Interviewer: The target is L-2,4-diaminobutyric acid acetyltransferase from Alphaproteobacteria: MQIEISKKAAPGPAMSGGVRFRKPTSEDGASVWRLIGELDALDDNSMYCNLLQCTHFADTCIVAERDDEVVGWVSAYLPPAKQGTLFVWQVAVAPKMRGRGLAKKMLKALLDREVCEDVSHIESTITRDNDASWGLFRSIASEFDGDLTERPHFRRDDHFDGEHATEYLCRIGPIETGDMASAA

The starting minibinder has 72 residues: SPDEVTEEELERLFDRAAERFGLSDEQRDEAMARAREMAREFGGKFSVPMFIYAMALLGYPPGSYSLEELLR

Computed backbone of the complex, before any changes:
Amino acid sequence: MQIEISKKAAPGPAMSGGVRFRKPTSEDGASVWRLIGELDALDDNSMYCNLLQCTHFADTCIVAERDDEVVGWVSAYLPPAKQGTLFVWQVAVAPKMRGRGLAKKMLKALLDREVCEDVSHIESTITRDNDASWGLFRSIASEFDGDLTERPHFRRDDHFDGEHATEYLCRIGPIETGDMASAA
Amino acid sequence: SPDEVTEEELERLFDRAAERFGLSDEQRDEAMARAREMAREFGGKFSVPMFIYAMALLGYPPGSYSLEELLR
């Protein structure tokens, strides 16, 4: 039985400031769920959702780990309807790891993966008042020299019966992947 | 668990989504096929997140609609 040995980190793990970046495995579902549960802005995530992300969608998700603890998480996917687009659904950073640019570092490491080699645009849906997410995506747009556009995507009155804030589609691009880690 | 659904319940969710968003028969069938693909990794069990991801892959991102309205 080699189960413990066979659970390897993602190929070519990236390190930043004593933090290791890797693909999730099915063993990470509980840890990701706990990290999200510590964050007020991320709610209603079920264990089934995190398990699906850590298995079926693992190639476009990333875990940041320090001292065998999950301290960062990105869930993302490649929508077939928008070729060349990486859609970022969730970004979670443990409170003790904030102020270190960890969210940006995770996204950069994710974009360096082979599965992202044809990515030219990054998208997410963000409410207007989520300053942390807007700051992250503006920083990514600046880093990759990509244009940032925004439009109302899910209007409060049209799609949510007035129960949710308007969601904006944030779209960054075109960007060039593959060169950012070596640029000085 | 509260997120588990039968295959029949999931098909009804896609039928309601097709009515709500004007999905073609091909789009509905593609979405259900993707959900079946995901379910294979879970012993043939279906769940609400599989509906969410199948719709996201069709171009309807998470949070773009109310699941409560579709369940009505």

Where does it sit?

Designer: Every structure and outcome here is predicted by a model, not measured. The binder's M38, F42, P49 and Y53 cover a helical stretch of the target, from Y48 to F57, with binder E41 hydrogen-bonding to target H56. Further along, the binder's I52, A56, P61 and P62 rest on an aromatic strand surface formed by the target's Y77, F87 and W89.

Interviewer: How does the first trial, M38L in the binder's second helix, fare?

Designer: It scores far below the starting design, which remains the baseline. Methionine lies against target L52, H56 and F57, whereas leucine yields no reliable placement of the binder. Both are hydrophobic, so the pocket may need methionine's flexible, unbranched shape.

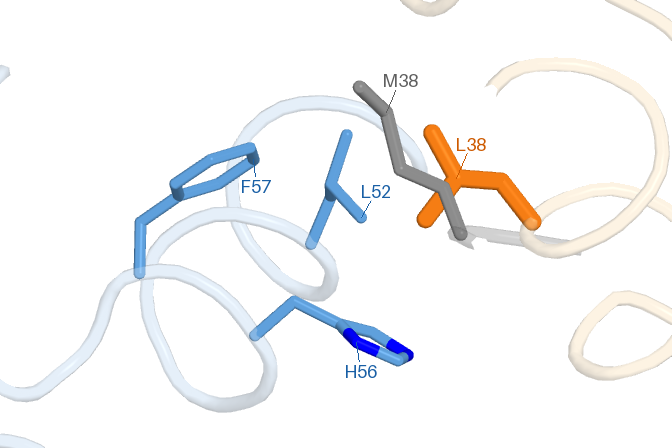
M38L beside target L52, H56 and F57, with the old side chain gray, the new one orange and target residues blue. These views use one predicted model apiece and draw its polar contacts as dashes; some don't hold up in repeat predictions, and the text doesn't count them.

Interviewer: What about its neighbor, E37D?

Designer: That scores above the baseline and replaces it. Glutamate has no consistent target contact, and the shorter aspartate only grazes target H56, while binder E41 loses a hydrogen bond to that histidine. These contacts don't explain the gain.

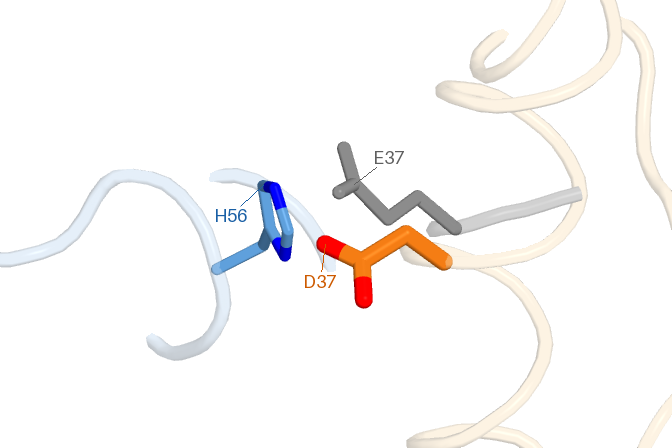
E37D with target H56.

Interviewer: And S47V, in the loop before the third helix?

Designer: Far below the baseline. Serine makes no lasting contact in this baseline, while valine leans on target Y48, and binder E4 and A56 gain hydrogen bonds to target Y48 and Y77. However, binder E41 loses its bonds to target T55 and the H56 backbone, and binder Y53 leaves target Y77. Those losses may outweigh the gains.

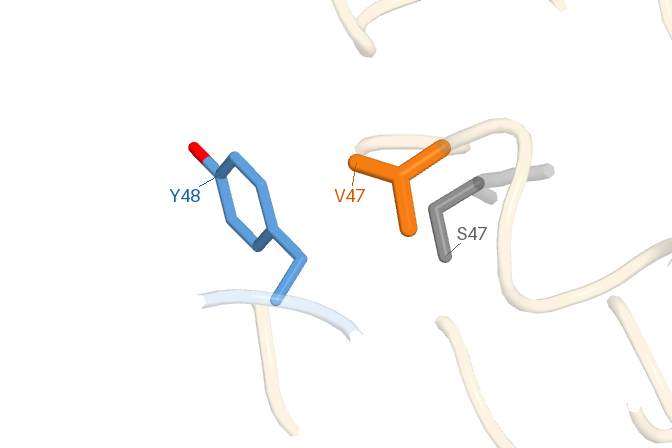
S47V with target Y48.

Interviewer: What does R34L do in the second helix?

Designer: The variant scores far below the baseline. Arginine merely brushes target P80, yet with leucine the model cannot settle on a complex. So faint a contact hardly accounts for that.

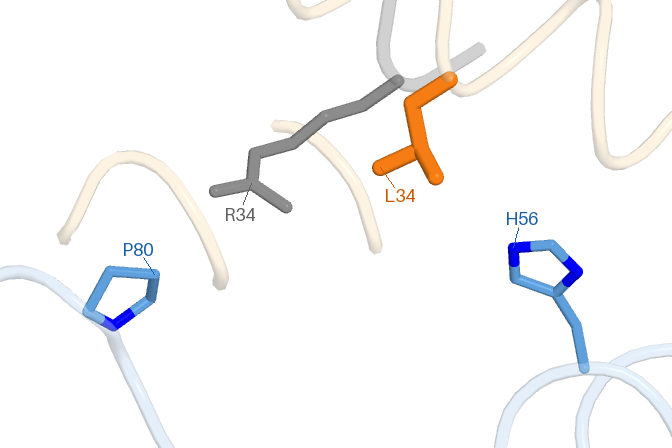
R34L with target H56 and P80.

Interviewer: And R34H?

Designer: Histidine scores above the baseline and is carried forward. It gives up the touch on target P80, while binder E41 trades its hydrogen bond with target T55 for one with H56. Arginine's charge and reach evidently aren't required, though the position may prefer a polar residue.

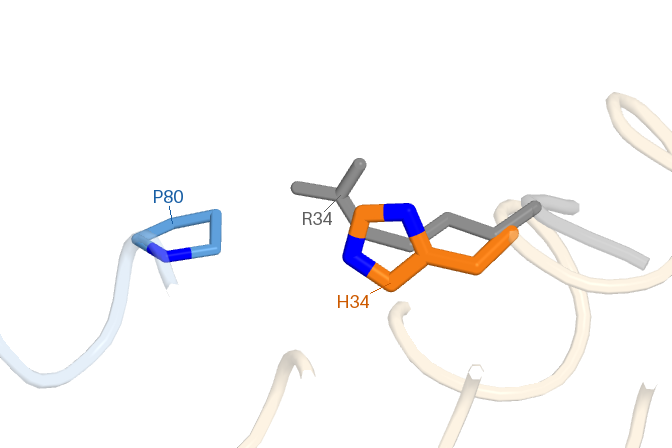
R34H with target P80.

Interviewer: How does D37E+E41I+F42L compare?

Designer: It lands far below the baseline, with no convincing bound arrangement. In the baseline, D37 touches target H56, E41 hydrogen-bonds to it, and F42 covers target L51 and L52. Isoleucine cannot make those side-chain bonds and leucine offers less surface than phenylalanine, but no single substitution can be blamed.

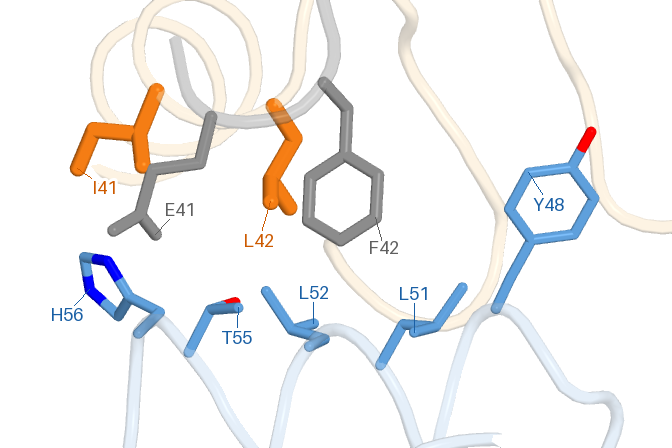
F42L and E41I, laid onto the earlier design's pose, with target Y48, L51, L52, T55 and H56.

Interviewer: What happens with G63Y, in the loop after the third helix?

Designer: It scores far below the baseline. Glycine sits lightly against target T125, F154 and E167, and tyrosine leaves the binder's position uncertain. The ring may lack room, or the loop may need glycine's backbone freedom.

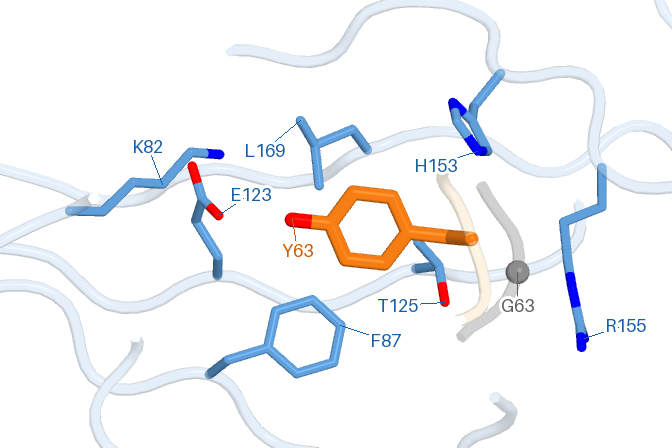
G63Y with nearby target residues, including F87, T125, H153 and R155.

Interviewer: And D37E+F42N+P49Q?

Designer: That combination also scores far below, without a dependable pose. Besides reverting position 37 beside target H56, it replaces F42, on target L51 and L52, and P49, on target Y48 and C49. Polar amides plausibly suit this hydrophobic patch poorly, though the effects aren't separated.

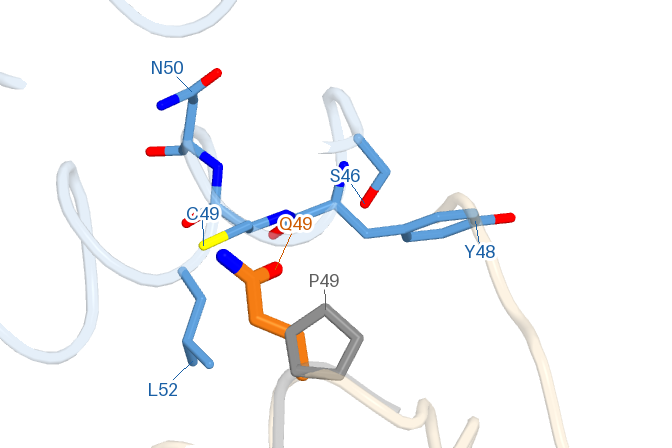
P49Q, laid onto the earlier design's pose, with target S46, Y48, C49, N50 and L52.

Interviewer: Where does the loop substitution S66N come out?

Designer: Above the baseline, so it stays. Serine rests on target F154, whereas asparagine skims target R156 and D157, a charged pair that may suit its amide. Hydrogen bonds from binder E41 to target H56 and from the binder's P62 backbone to target T125 disappear, so the cause remains unclear.

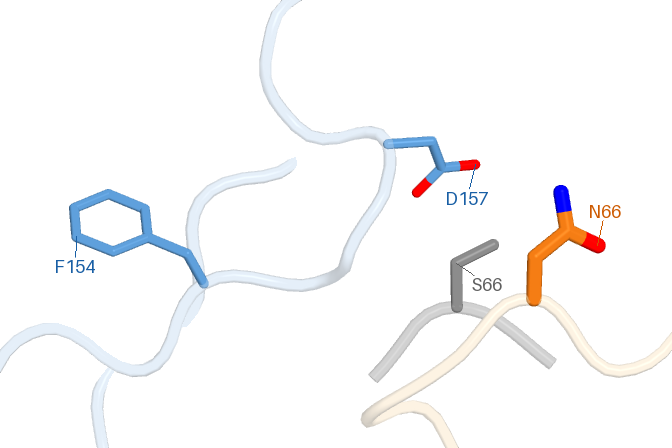
S66N with target F154 and D157.

Interviewer: What about E41D+S47V+L71R?

Designer: Together they score above the baseline and take its place. Where E41 bonds to target T55 and the H56 backbone, the shorter D41 bonds to the H56 side chain. V47 gains contact with target Y48, and position 71, in the fourth helix, stays clear of the target either way. Binder E4 also bonds to target Y48, and the binder's Y65 backbone to target R155.

S47V alone scores far below an earlier baseline, so its effect may depend on its surroundings, or the other substitutions may offset it. None earns individual credit.

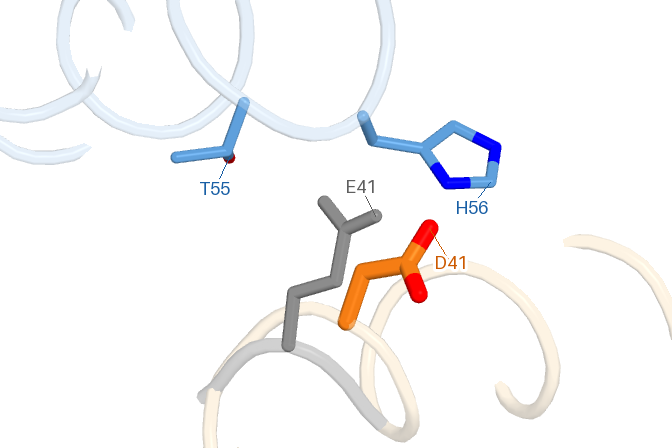
E41D with target T55 and H56.

Interviewer: How does Y65H do?

Designer: It scores level with the baseline, which stands. Tyrosine's backbone bond to target R155 gives way to glancing contacts with target R155 and D157, suggesting that this bond is dispensable.

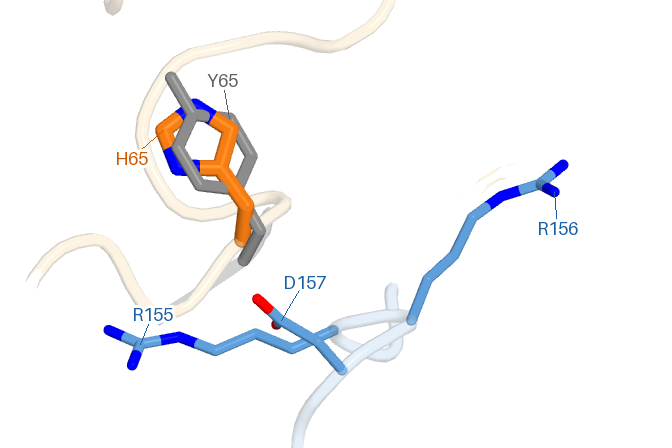
Y65H with target R155, R156 and D157.

Interviewer: And G63P?

Designer: Proline scores far below the baseline. Glycine here only just reaches target R155, yet its replacement leaves no trustworthy complex. Proline restricts the backbone and, like tyrosine, adds bulk, so both results fit a need for a tiny, flexible residue.

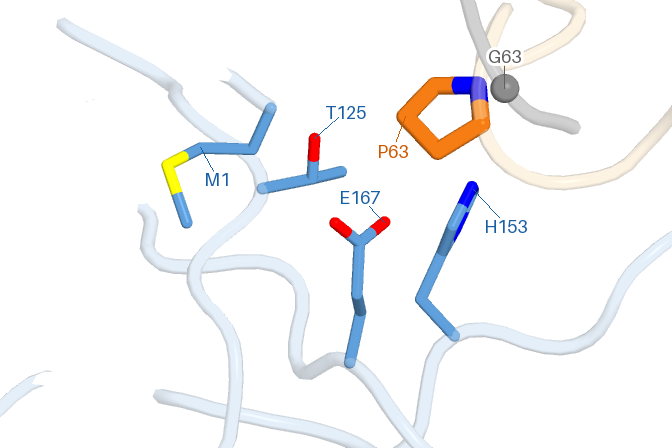
G63P, laid onto the earlier design's pose, with target M1, T125, H153 and E167.

Interviewer: What comes of F21L+M38Q+P61R?

Designer: The result is far below the baseline, and the binder finds no clear placement. In the baseline, F21 in the first helix lies on target R156 and D157, M38 on target L52, H56 and F57, and loop residue P61 on target F87 and H153. Losing a ring and making nonpolar contacts polar could each contribute.

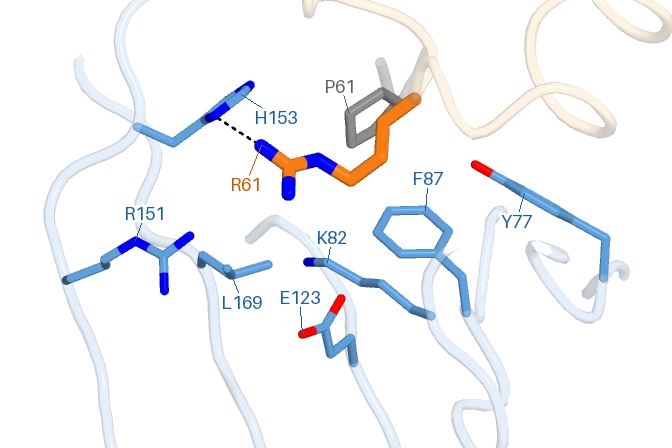
P61R with nearby target residues, including Y77, F87 and H153.

Interviewer: And R20K+P49N+Y53H?

Designer: That scores far below the baseline, although a pose survives. K20 lacks arginine's light touch on target D157, and N49 keeps target C49 but loses Y48. H53 retains the hydrogen bond to target Q53 but no longer packs against Q53 or Y77. Binder F21 and Y60 also leave target R156, and binder P62 leaves target Y77. Thinner packing is a plausible cause, though it can't be assigned to one substitution.

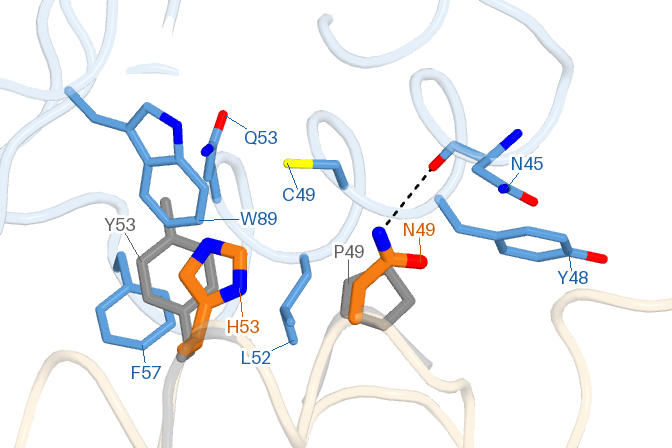
Y53H and P49N with target residues including Y48, C49, L52, Q53, F57 and W89.

Interviewer: What does Y65L give?

Designer: It scores about the same, so the baseline is unchanged. Leucine preserves the backbone bond to target R155, while binder Y60 loses contact with target R156. Since histidine is tolerated too, the side chain at 65 seems to matter little.

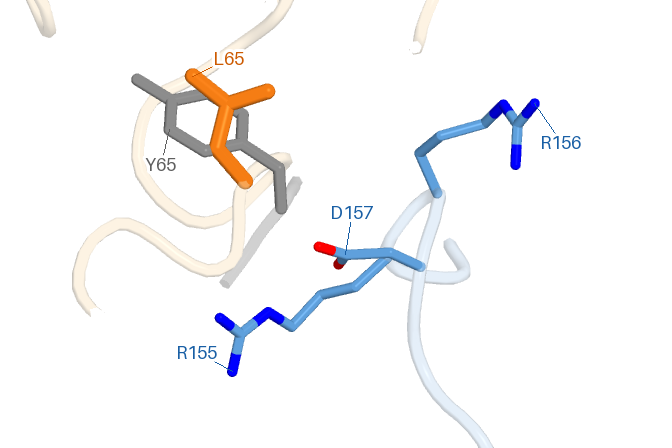
Y65L with target R155, R156 and D157.

Interviewer: Which design is best overall?

Designer: The one carrying R34H+E37D+E41D+S47V+S66N+L71R, which scores far above the start and has a confidently predicted interface.

Its sequence is: SPDEVTEEELERLFDRAAERFGLSDEQRDEAMAHARDMARDFGGKFVVPMFIYAMALLGYPPGSYNLEELRR

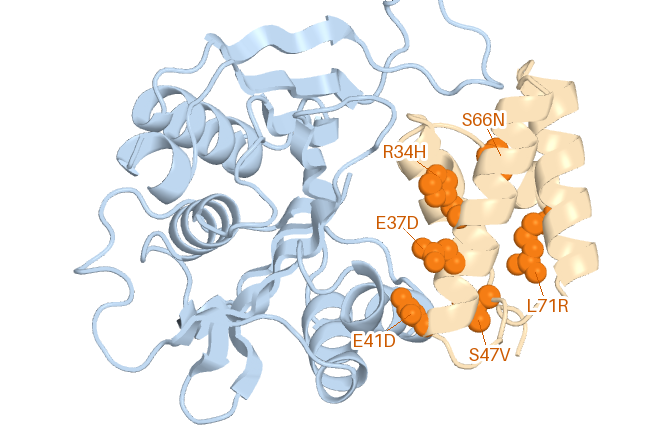
The whole final complex, with the target pale blue, the binder pale orange and side chains that differ from the start as orange spheres.

Interviewer: So what does this target want from a binder?

Designer: The predictions favor a hydrophobic center with polar edges. On the binder, that means flexible M38 against target L52, H56 and F57, aromatic F42 and compact P49 around target Y48, and Y53 spanning target L52 to W89 while bonding to Q53. Binder I52, A56, P61 and P62 cover the aromatic strands. Of these, only M38 is tested alone.

At the edges, the best design bonds acidic D3, E4 and D41 to target S46, Y48 and H56, and the backbone of binder residues 64 to 66 to target R155 through D157. The predictions also favor histidine at binder position 34, aspartate at 37, glycine at 63 and asparagine at 66, while 65 is tolerant. They argue against leucine at 34 or 38, bulk or rigidity at 63, and combinations that shrink the central side chains or make them polar.